The target was 2-amino-4-hydroxy-6-hydroxymethyldihydropteridine pyrophosphokinase from Maricaulaceae, an enzyme of folate synthesis. Its binding site consisted mostly of loops, with a short stretch of helix alongside.

Target sequence: MSIYIAFGSNQALGNIQPAGLLCEAARTLNASGVALRARSSLWRSPAWPDPQDPAYVNAVARVETAKAPAELLDCLHAIEAQLGRARAHRNAPRTLDLDIIDFDGLLSDGMPGPVLPHPRASQRAFVLLPLREIAPDWIHPATGQGIDRLVGALAPGDVAATKIIGPFGETR

The starting minibinder, 64 residues long: SLLEDIEMAKEVARKIAKEEGFETFYQERKRRRNKNGDITFLVYFSKDGKLIPREVNVRDYYKQ

Folding the sequences together gives this model.
């Protein structure tokens, strides 16, 4: 069982472009006691839900931490606040999104704490494709479905539009 | 079924959390059996930033 975090950005922060923000988020996570043990490539995907917004850069990492799920969620929210801006409304562009995909296969309805596994990850090419890159044997904790089956259930257009653009490699 | 057993264990865990003052809980999907053949799940109860593991017995769903 492992812990997986999704990274996403479609907005620069000053001169820092989305790929740089993901790398800075990874560095900040390591410094906060959330050790990245594996990283996907960087992927580009069309913006969602509004395709007129700038395209996203996405990645997934496997992490190790002594934090409980709620503490990890708080840590992710703190990093989002440090490296981004708060949403003005539900569909506003975000500088940085960090999500818990799966925490050791645990189930939770949230309130408080994270909903586990992430309620929408299995519907998102920009999560599943980088996740499969580092966890090809991953099993969805709620449904028991393997990741190849989950990817096969995605819209083919979403899969085709989600492409590797470079390494996610600024680890220390 | 596994889904029914998960839901029963969740309801038992919810009652435990209310009675003992836990804030929330995290449940394993993996179904276990104790030596009496009862179906159990490992549940981590959260309070004051600490996780306390307990095996939750599905049979307790039928108790008052």
């Amino acid at each position: 069982m492992s812990i997986y975090i999704a990274f996403g950005s479609n907005q620069a922060l000053g001169n820092i472009q989305p790929a740089g923000l993901l790398c800075e988020a990874a560095r900040t996570l390591n410094a906060s006691g959330v050790a990245l043990r594996a990283r996907s490539s960087l992927w580009r995907s069309p913006a969602w839900p509004d395709p007129q917004d700038p395209a996203y850069v996405n990645a997934v990492a496997r992490v190790e931490t002594a934090k409980a799920p709620a503490e990890l969620l708080d840590c992710l929210h703190a990093i989002e606040a440090q490296l981004g801006r708060a949403r003005a409304h539900r569909n506003a562009p975000r500088t940085l999104d960090l999500d818990i995909i799966d925490f050791d296969g645990l189930l939770s309805d949230g309130m408080p704490g994270p909903v586990l596994p992430h309620p929408r990850a299995s519907q998102r090419a920009f999560v599943l494709l980088p996740l499969r890159e580092i966890a090809p044997d991953w099993i969805h904790p709620a449904t028991g479905q393997g990741i190849d089956r989950l990817v096969g259930a995605l819209a083919p257009g979403d899969v085709a539009a989600t492409k590797i653009i470079g390494p996610f490699g600024e680890t220390r | 079924s596994l889904l029914e057993d998960i839901e029963m264990a969740k309801e038992v865990a919810r009652k435990i959390a209310k009675e003992e003052g836990f804030e929330t809980f995290y449940q394993e999907r993996k179904r276990r059996r104790n030596k009496n053949g009862d179906i159990t799940f490992l549940v981590y109860f959260s309070k004051d930033g600490k996780l306390i593991p307990r095996e939750v017995n599905v049979r307790d769903y039928y108790k008052q």

All structures and binding outcomes here are computational predictions, and none was measured in the lab.

At the start, the binder's first strand lay along the target loop around Leu107, with its first helix touching the same loop. Each design was made from the best one so far, called the current lead, and compared with it.

## Design 1: Position 23

Glu23 to Ile changed a first-strand residue that only grazed the target's Pro112. Predicted affinity stayed about level, and the starting design remained the current lead. Isoleucine settled against Pro112, a natural pairing of nonpolar groups, but that closer contact apparently added little.

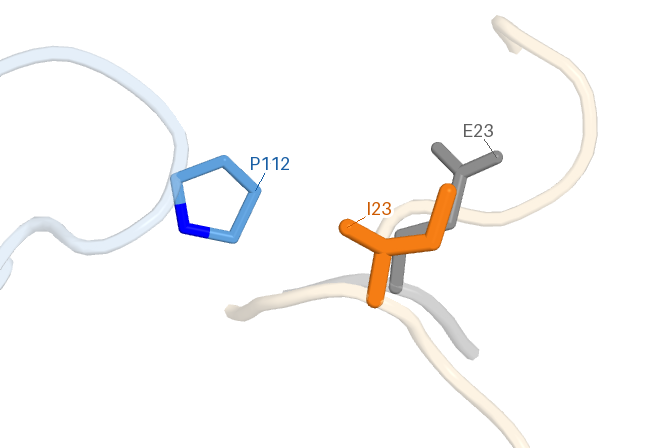
Glu23 to Ile beside Pro112, with the old side chain in gray, the new one in orange and the target in blue. In every panel, a dashed line is a polar contact in that particular model; only those that persist from model to model count as bonds in the text.

## Design 2: Positions 25 and 29

Phe25 to Pro came with Arg29 to Asn. Phe25 had brushed the target's Leu107 and Ser108, while Arg29, in the loop after the strand, lay against target Pro141 and hydrogen-bonded to its backbone. Computed binding went down sharply, and no reliable bound arrangement emerged. Proline can disrupt a strand and asparagine lacks arginine's reach, so either could have been responsible.

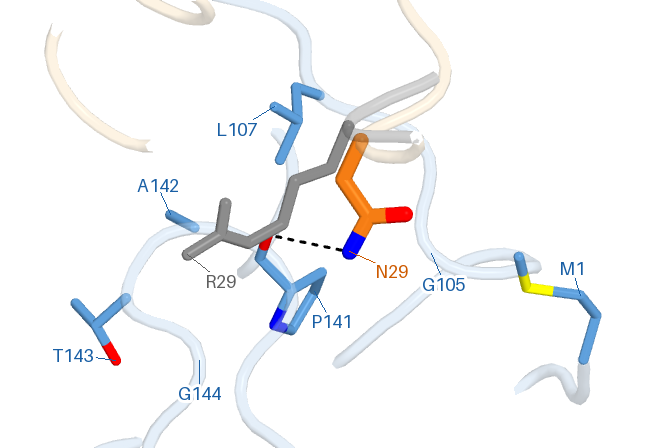
Arg29 to Asn near the target's Pro141, Ala142 and Thr143.

## Design 3: Position 26

Tyr26 to Met replaced a strand residue nestled among the target's Pro69, Leu106, Ser108 and Leu116. The edit was predicted to destabilize the complex greatly, leaving the binder's placement uncertain. A flexible methionine probably could not reproduce the fit of the flat ring.

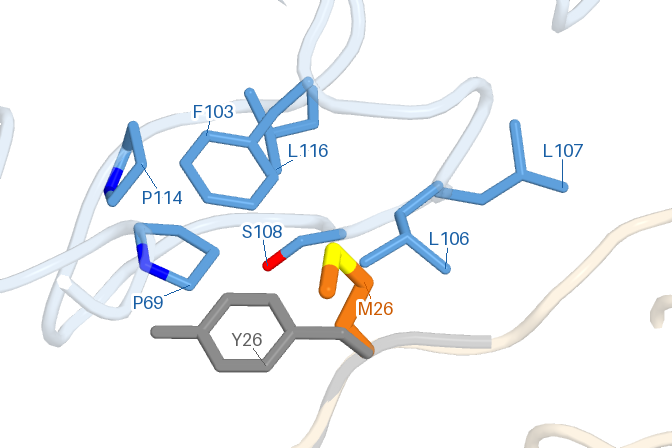
Tyr26 to Met, laid onto the earlier design's pose, among the target's Pro69, Leu106, Ser108 and Leu116.

## Design 4: Positions 8 and 10

The first helix received Met8 to Leu and Lys10 to Met. Met8 had no lasting target contact, and Lys10 formed a salt bridge with target Asp109. Predicted affinity rose, and both edits entered the current lead.

Met10 traded the salt bridge for a nonpolar contact with target Leu107. Binder Leu3 also met target Thr143, and binder Phe25 gained a backbone hydrogen bond to target Ser108, while binder Ile6 and Leu51 lost touch with target Leu107 and Ala68, respectively. Methionine plausibly suited its leucine neighbor, though neither edit was tested alone.

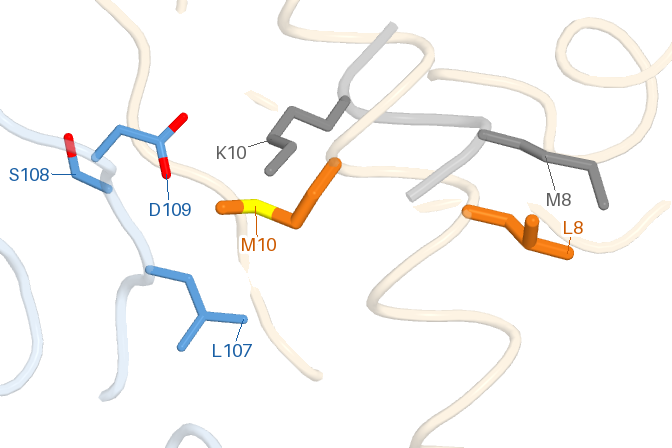
Lys10 to Met and Met8 to Leu, with the target's Leu107, Ser108 and Asp109.

## Design 5: Positions 3, 17 and 27

This design combined Leu3 to Val, Ala17 to Leu and Gln27 to Met. In the helix, Leu3 touched target Thr143 and Ala17 had no regular partner on the target. In the strand, Gln27 shared a backbone hydrogen bond with target Leu107. Computed binding went up, and all three edits were carried forward.

Met27 kept that bond and added contact with Leu107, which binder Ile6 also touched again. Val3 only skimmed target Ala142 and Thr143. Better nonpolar cover for Leu107 may explain the gain, but the credit cannot be divided.

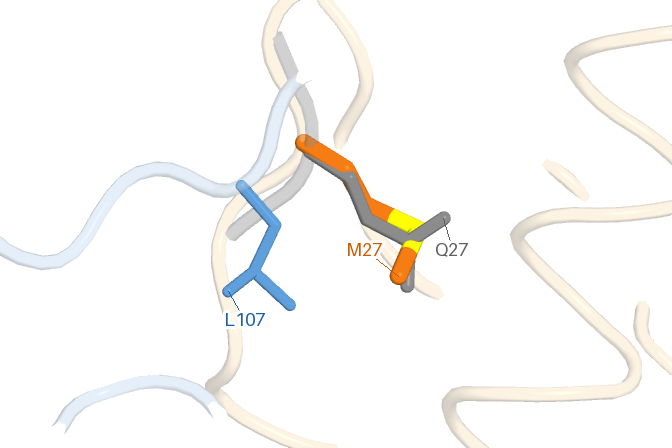
Gln27 to Met beside the target's Leu107.

## Design 6: Positions 6 and 23

Ile6 to Leu altered a helix contact with target Leu107, and Glu23 to His altered a faint one with target Pro112. Together they were predicted to diminish binding severely. Leu6 still met Leu107, and His23 lightly touched target Met111 and Pro112, so the contacts do not explain the loss.

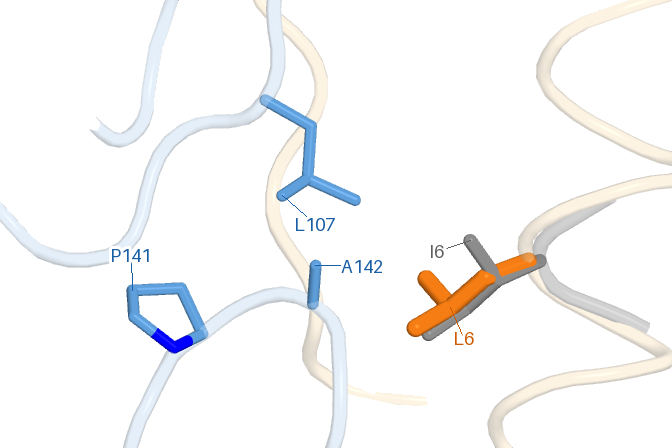
Ile6 to Leu near the target's Leu107, Pro141 and Ala142.

## Design 7: Positions 3, 14 and 51

The edits were Val3 to Ala, Arg14 to Lys and Leu51 to Ala. In the current lead, Val3 skimmed target Ala142 and Thr143, Arg14 in the helix formed a salt bridge with target Asp109, and Leu51 in the fourth strand had no consistent contact. Predicted affinity fell steeply, with no dependable docking. Shortening the side chain that reached Asp109 was one possible cause.

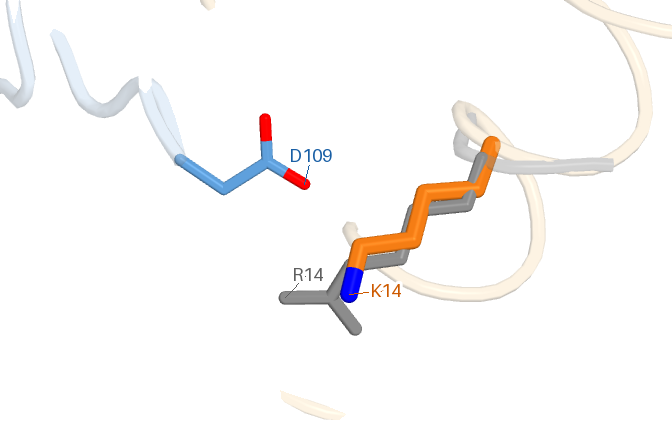
Arg14 to Lys opposite the target's Asp109.

## Design 8: Positions 3 and 25

Val3 to Ala returned, this time with Phe25 to Ile. Val3 sat at the fringe of target Ala142 and Thr143, and Phe25's backbone bonded to target Ser108. Computed binding went far down. Ala3 had no stable contact, while Ile25 preserved the hydrogen bond. Those small differences leave the size of the drop unexplained.

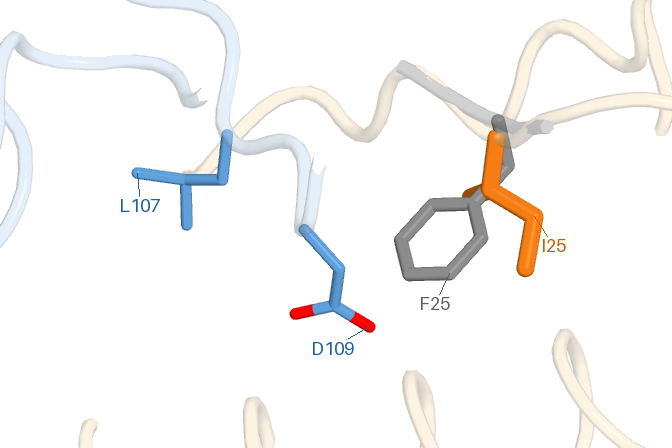
Phe25 to Ile near the target's Leu107 and Asp109.

## Design 9: Position 24

Thr24 to Met lengthened a strand residue resting against target Pro112. This was predicted to destabilize the complex strongly. Methionine still lay against the proline, so no lost contact accounted for the result. The longer side chain may have been hard to accommodate beside the target loop.

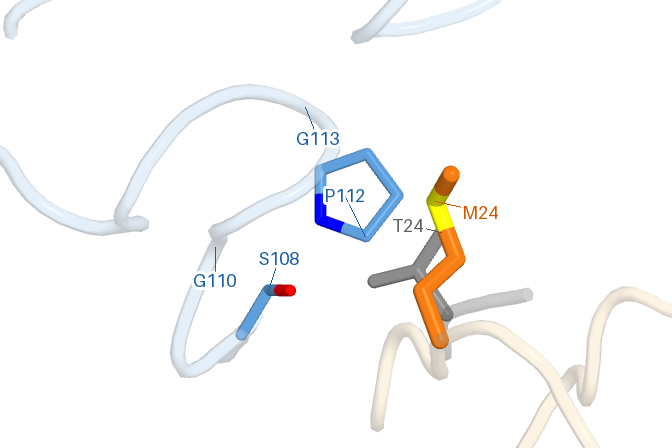
Thr24 to Met beside the target's Ser108, Gly110, Pro112 and Gly113.

## Design 10: Position 24 again

Thr24 to Gly removed the side chain that leaned on target Pro112. Computed binding was essentially unchanged, and the current lead kept threonine. Glycine made only glancing contact with Pro112. Taken with the methionine result, this suggests that avoiding bulk here mattered more than touching the proline.

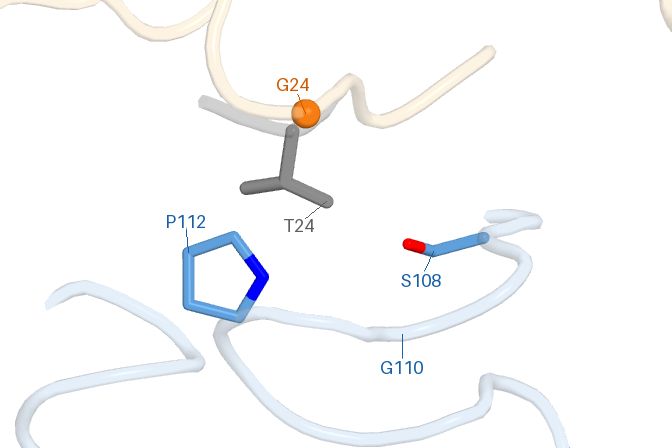
Thr24 to Gly beside the target's Ser108, Gly110 and Pro112.

## Design 11: Position 14

Arg14 to Lys now appeared alone, changing the salt-bridge partner of target Asp109. Predicted affinity fell a long way.

Lysine kept the salt bridge and pressed against Asp109. Binder Met10 shifted from target Leu107 to Ser108, and binder Tyr26 gained a hydrogen bond to the backbone of target Ala70. Positive charge alone was apparently insufficient, perhaps because arginine's longer reach and forked tip gave a better geometry.

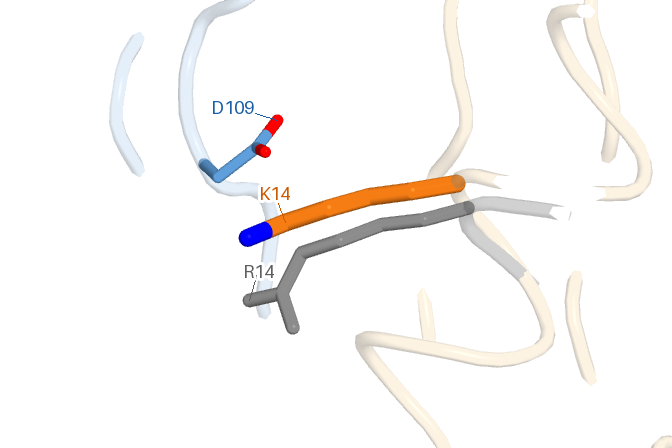
Arg14 to Lys with the target's Asp109.

## Design 12: Positions 10, 27 and 51

Met10 to Arg, Met27 to Phe and Leu51 to Glu came together. Both methionines touched target Leu107, Met27 through a backbone bond as well, while Leu51 had no persistent contact. The combination was predicted to diminish binding greatly, and the binder could not be placed reliably. A charge or a rigid ring may have fitted poorly beside Leu107, although no edit was isolated.

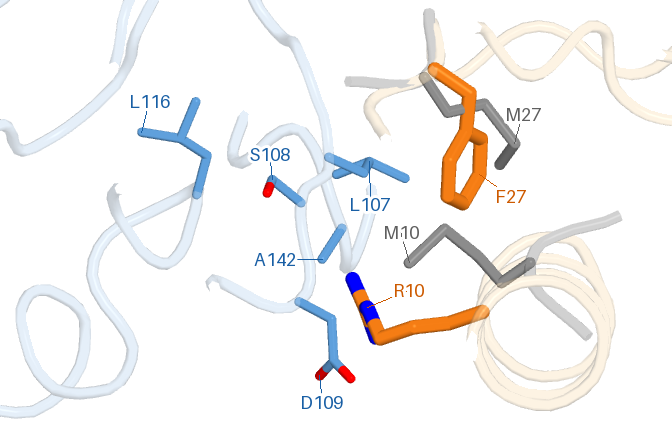
Met27 to Phe and Met10 to Arg around the target's Leu107, Ser108 and Asp109.

## Design 13: Position 26

Tyr26 to Trp enlarged the ring lodged among the target's Pro69, Leu106, Ser108 and Leu116. Computed binding went down heavily, with no trustworthy model of the complex. Since methionine had also fared badly, this hollow seemed to require something close to tyrosine's size and shape.

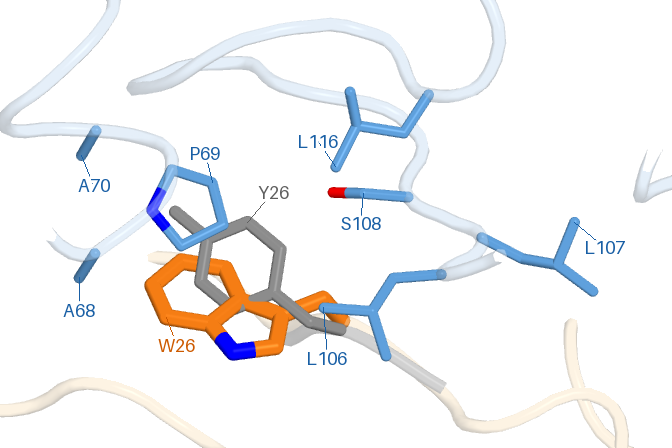
Tyr26 to Trp among the target's Pro69, Ala70, Leu106, Ser108 and Leu116.

## Design 14: Positions 10, 28 and 29

Here the edits were Met10 to Tyr, Glu28 to Trp and Arg29 to Val. Met10 touched target Leu107, the loop residue Glu28 grazed target Leu106, and Arg29 held target Pro141. Predicted affinity fell drastically, and the bound position was unresolved. Valine's side chain cannot supply arginine's hydrogen bond, but the two added aromatics could also have interfered.

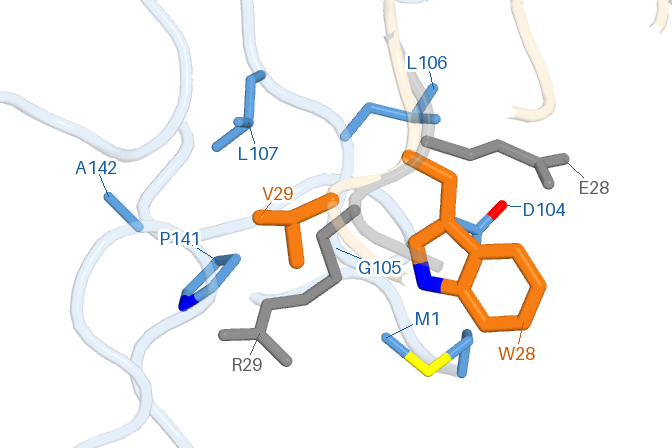
Arg29 to Val and Glu28 to Trp near the target's Leu106, Pro141 and Ala142.

## Design 15: Positions 25 and 28

Phe25 to Tyr was paired with Glu28 to Tyr. Phe25 bonded through its backbone to target Ser108, and Glu28 just reached target Leu106. The pair was predicted to destabilize the complex markedly.

Tyr25 kept the backbone bond and both touched and hydrogen-bonded to target Asp109, while Tyr28 lay against target Met1 and Leu106. These added contacts give no clear reason for the decline.

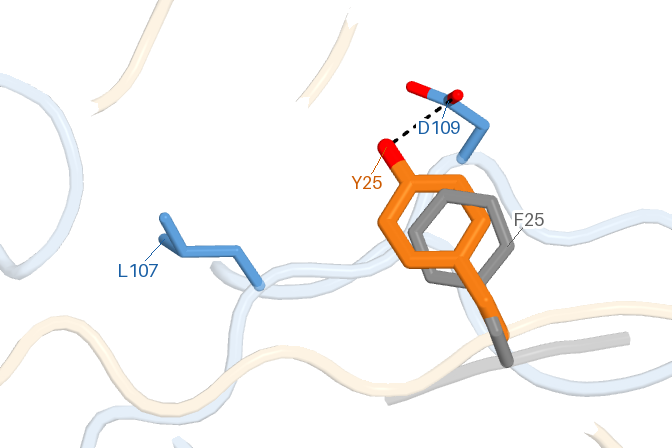
Phe25 to Tyr near the target's Leu107 and Asp109.

## Design 16: Positions 10 and 29

Met10 to Leu and Arg29 to Leu changed the residues touching target Leu107 and Pro141, respectively. Computed binding went down by a wide margin, without a convincing bound structure. Losing the hydrogen bond to Pro141's backbone was a plausible cause, consistent with the asparagine and valine designs, though each included other edits.

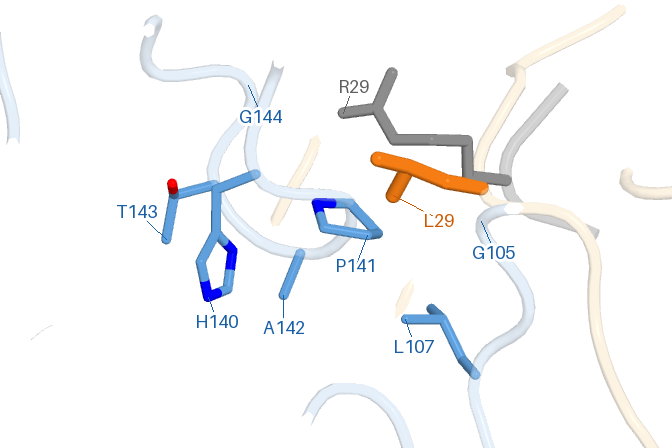
Arg29 to Leu beside the target loop from His140 to Gly144.

## Design 17: Positions 17 and 27

Leu17 to Ala reversed an earlier helix edit, alongside Met27 to Phe. Leu17 had no sustained target contact, while Met27 met target Leu107 through both backbone and side chain. Predicted affinity fell sharply, and the binder's position became uncertain. The ring may have disturbed the backbone pairing, or Leu17 may have supported the binder's own fold.

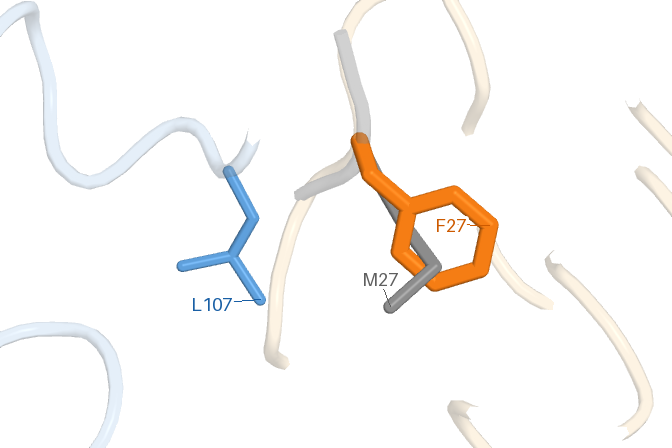
Met27 to Phe beside the target's Leu107.

## Design 18: Position 49

Gly49 to Tyr put a large side chain on a binder loop residue with no regular target contact. The edit was predicted to boost binding and joined the current lead.

Tyr49 lay against Ala70 and Glu71 in the target helix and hydrogen-bonded to its Asp74. Binder Tyr26 gained a bond to the Ala70 backbone and binder Tyr44 met target Leu106, although the side chains of binder Met10 and Met27 drew away from Leu107. The gain probably came from extending the interface, with the ring covering helix surface and the hydroxyl suiting the aspartate.

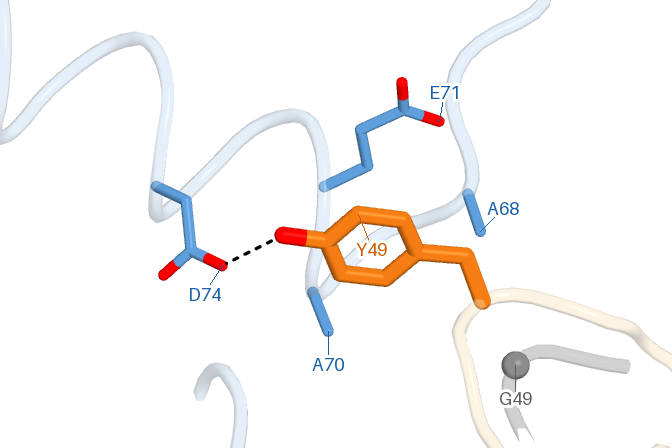
Gly49 to Tyr with the target's Ala68, Ala70, Glu71 and Asp74.

## Design 19: Position 27

Met27 to Tyr changed a residue that now held target Leu107 only through its backbone. Computed binding went down, and methionine stayed.

Tyr27 kept the bond and leaned on Leu107, and binder Arg29 gained contact with target Ala142. However, binder Ile6, Arg14 and Phe25 lost their respective links to target Leu107, Asp109 and Ser108. The ring likely displaced its neighbors, which would also fit the phenylalanine designs.

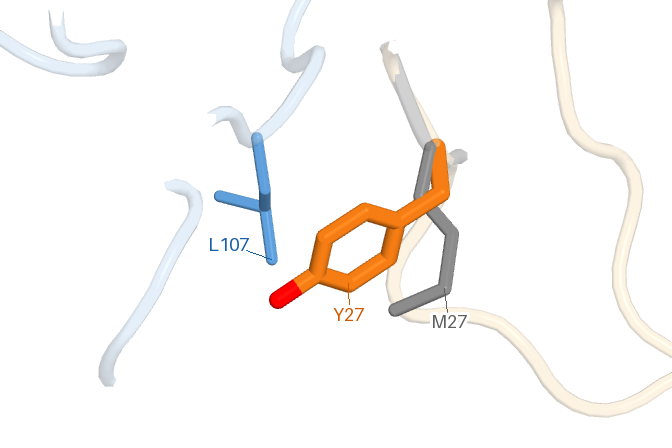
Met27 to Tyr beside the target's Leu107.

## What this target wants

Design 18 was the best overall, with predicted affinity far above the start. It carried Leu3 to Val, Met8 to Leu, Lys10 to Met, Ala17 to Leu, Gln27 to Met and Gly49 to Tyr.

Final sequence: SLVEDIELAMEVARKILKEEGFETFYMERKRRRNKNGDITFLVYFSKDYKLIPREVNVRDYYKQ

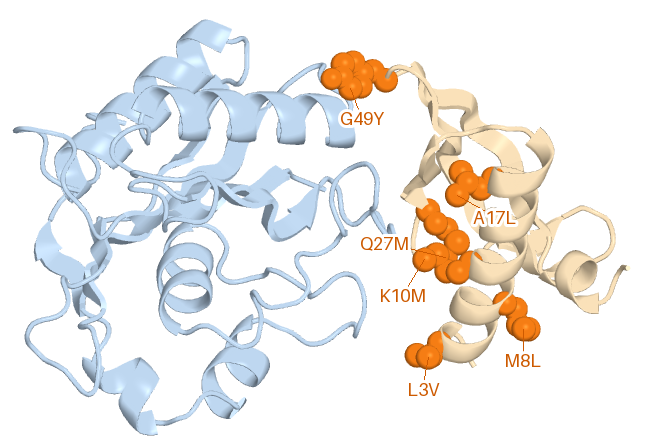
The final complex, with the target in pale blue, the binder in pale orange and side chains that differ from the start as orange spheres.

The predictions favored a binder strand whose backbone, at positions 25 and 27, hydrogen-bonded to the target's Ser108 and Leu107. Single edits supported three binder side chains most clearly: Tyr26 in the hollow by target Pro69, Leu106 and Leu116, Arg14 opposite target Asp109, and Tyr49 against the target helix near Asp74. Evidence from combined edits also favored binder Arg29 at the backbone of target Pro141 and Ala142, Ile6 against target Leu107, Phe25, and methionines at 10 and 27.

The predictions argued against aromatic rings at binder position 27, a long side chain at 24, and even seemingly mild swaps such as lysine at 14 or tryptophan at 26. Closer contact with target Pro112 offered little. Overall, they favored preserving the fit along the target's Leu107 loop while reaching the neighboring helix with a ring that could also form a hydrogen bond.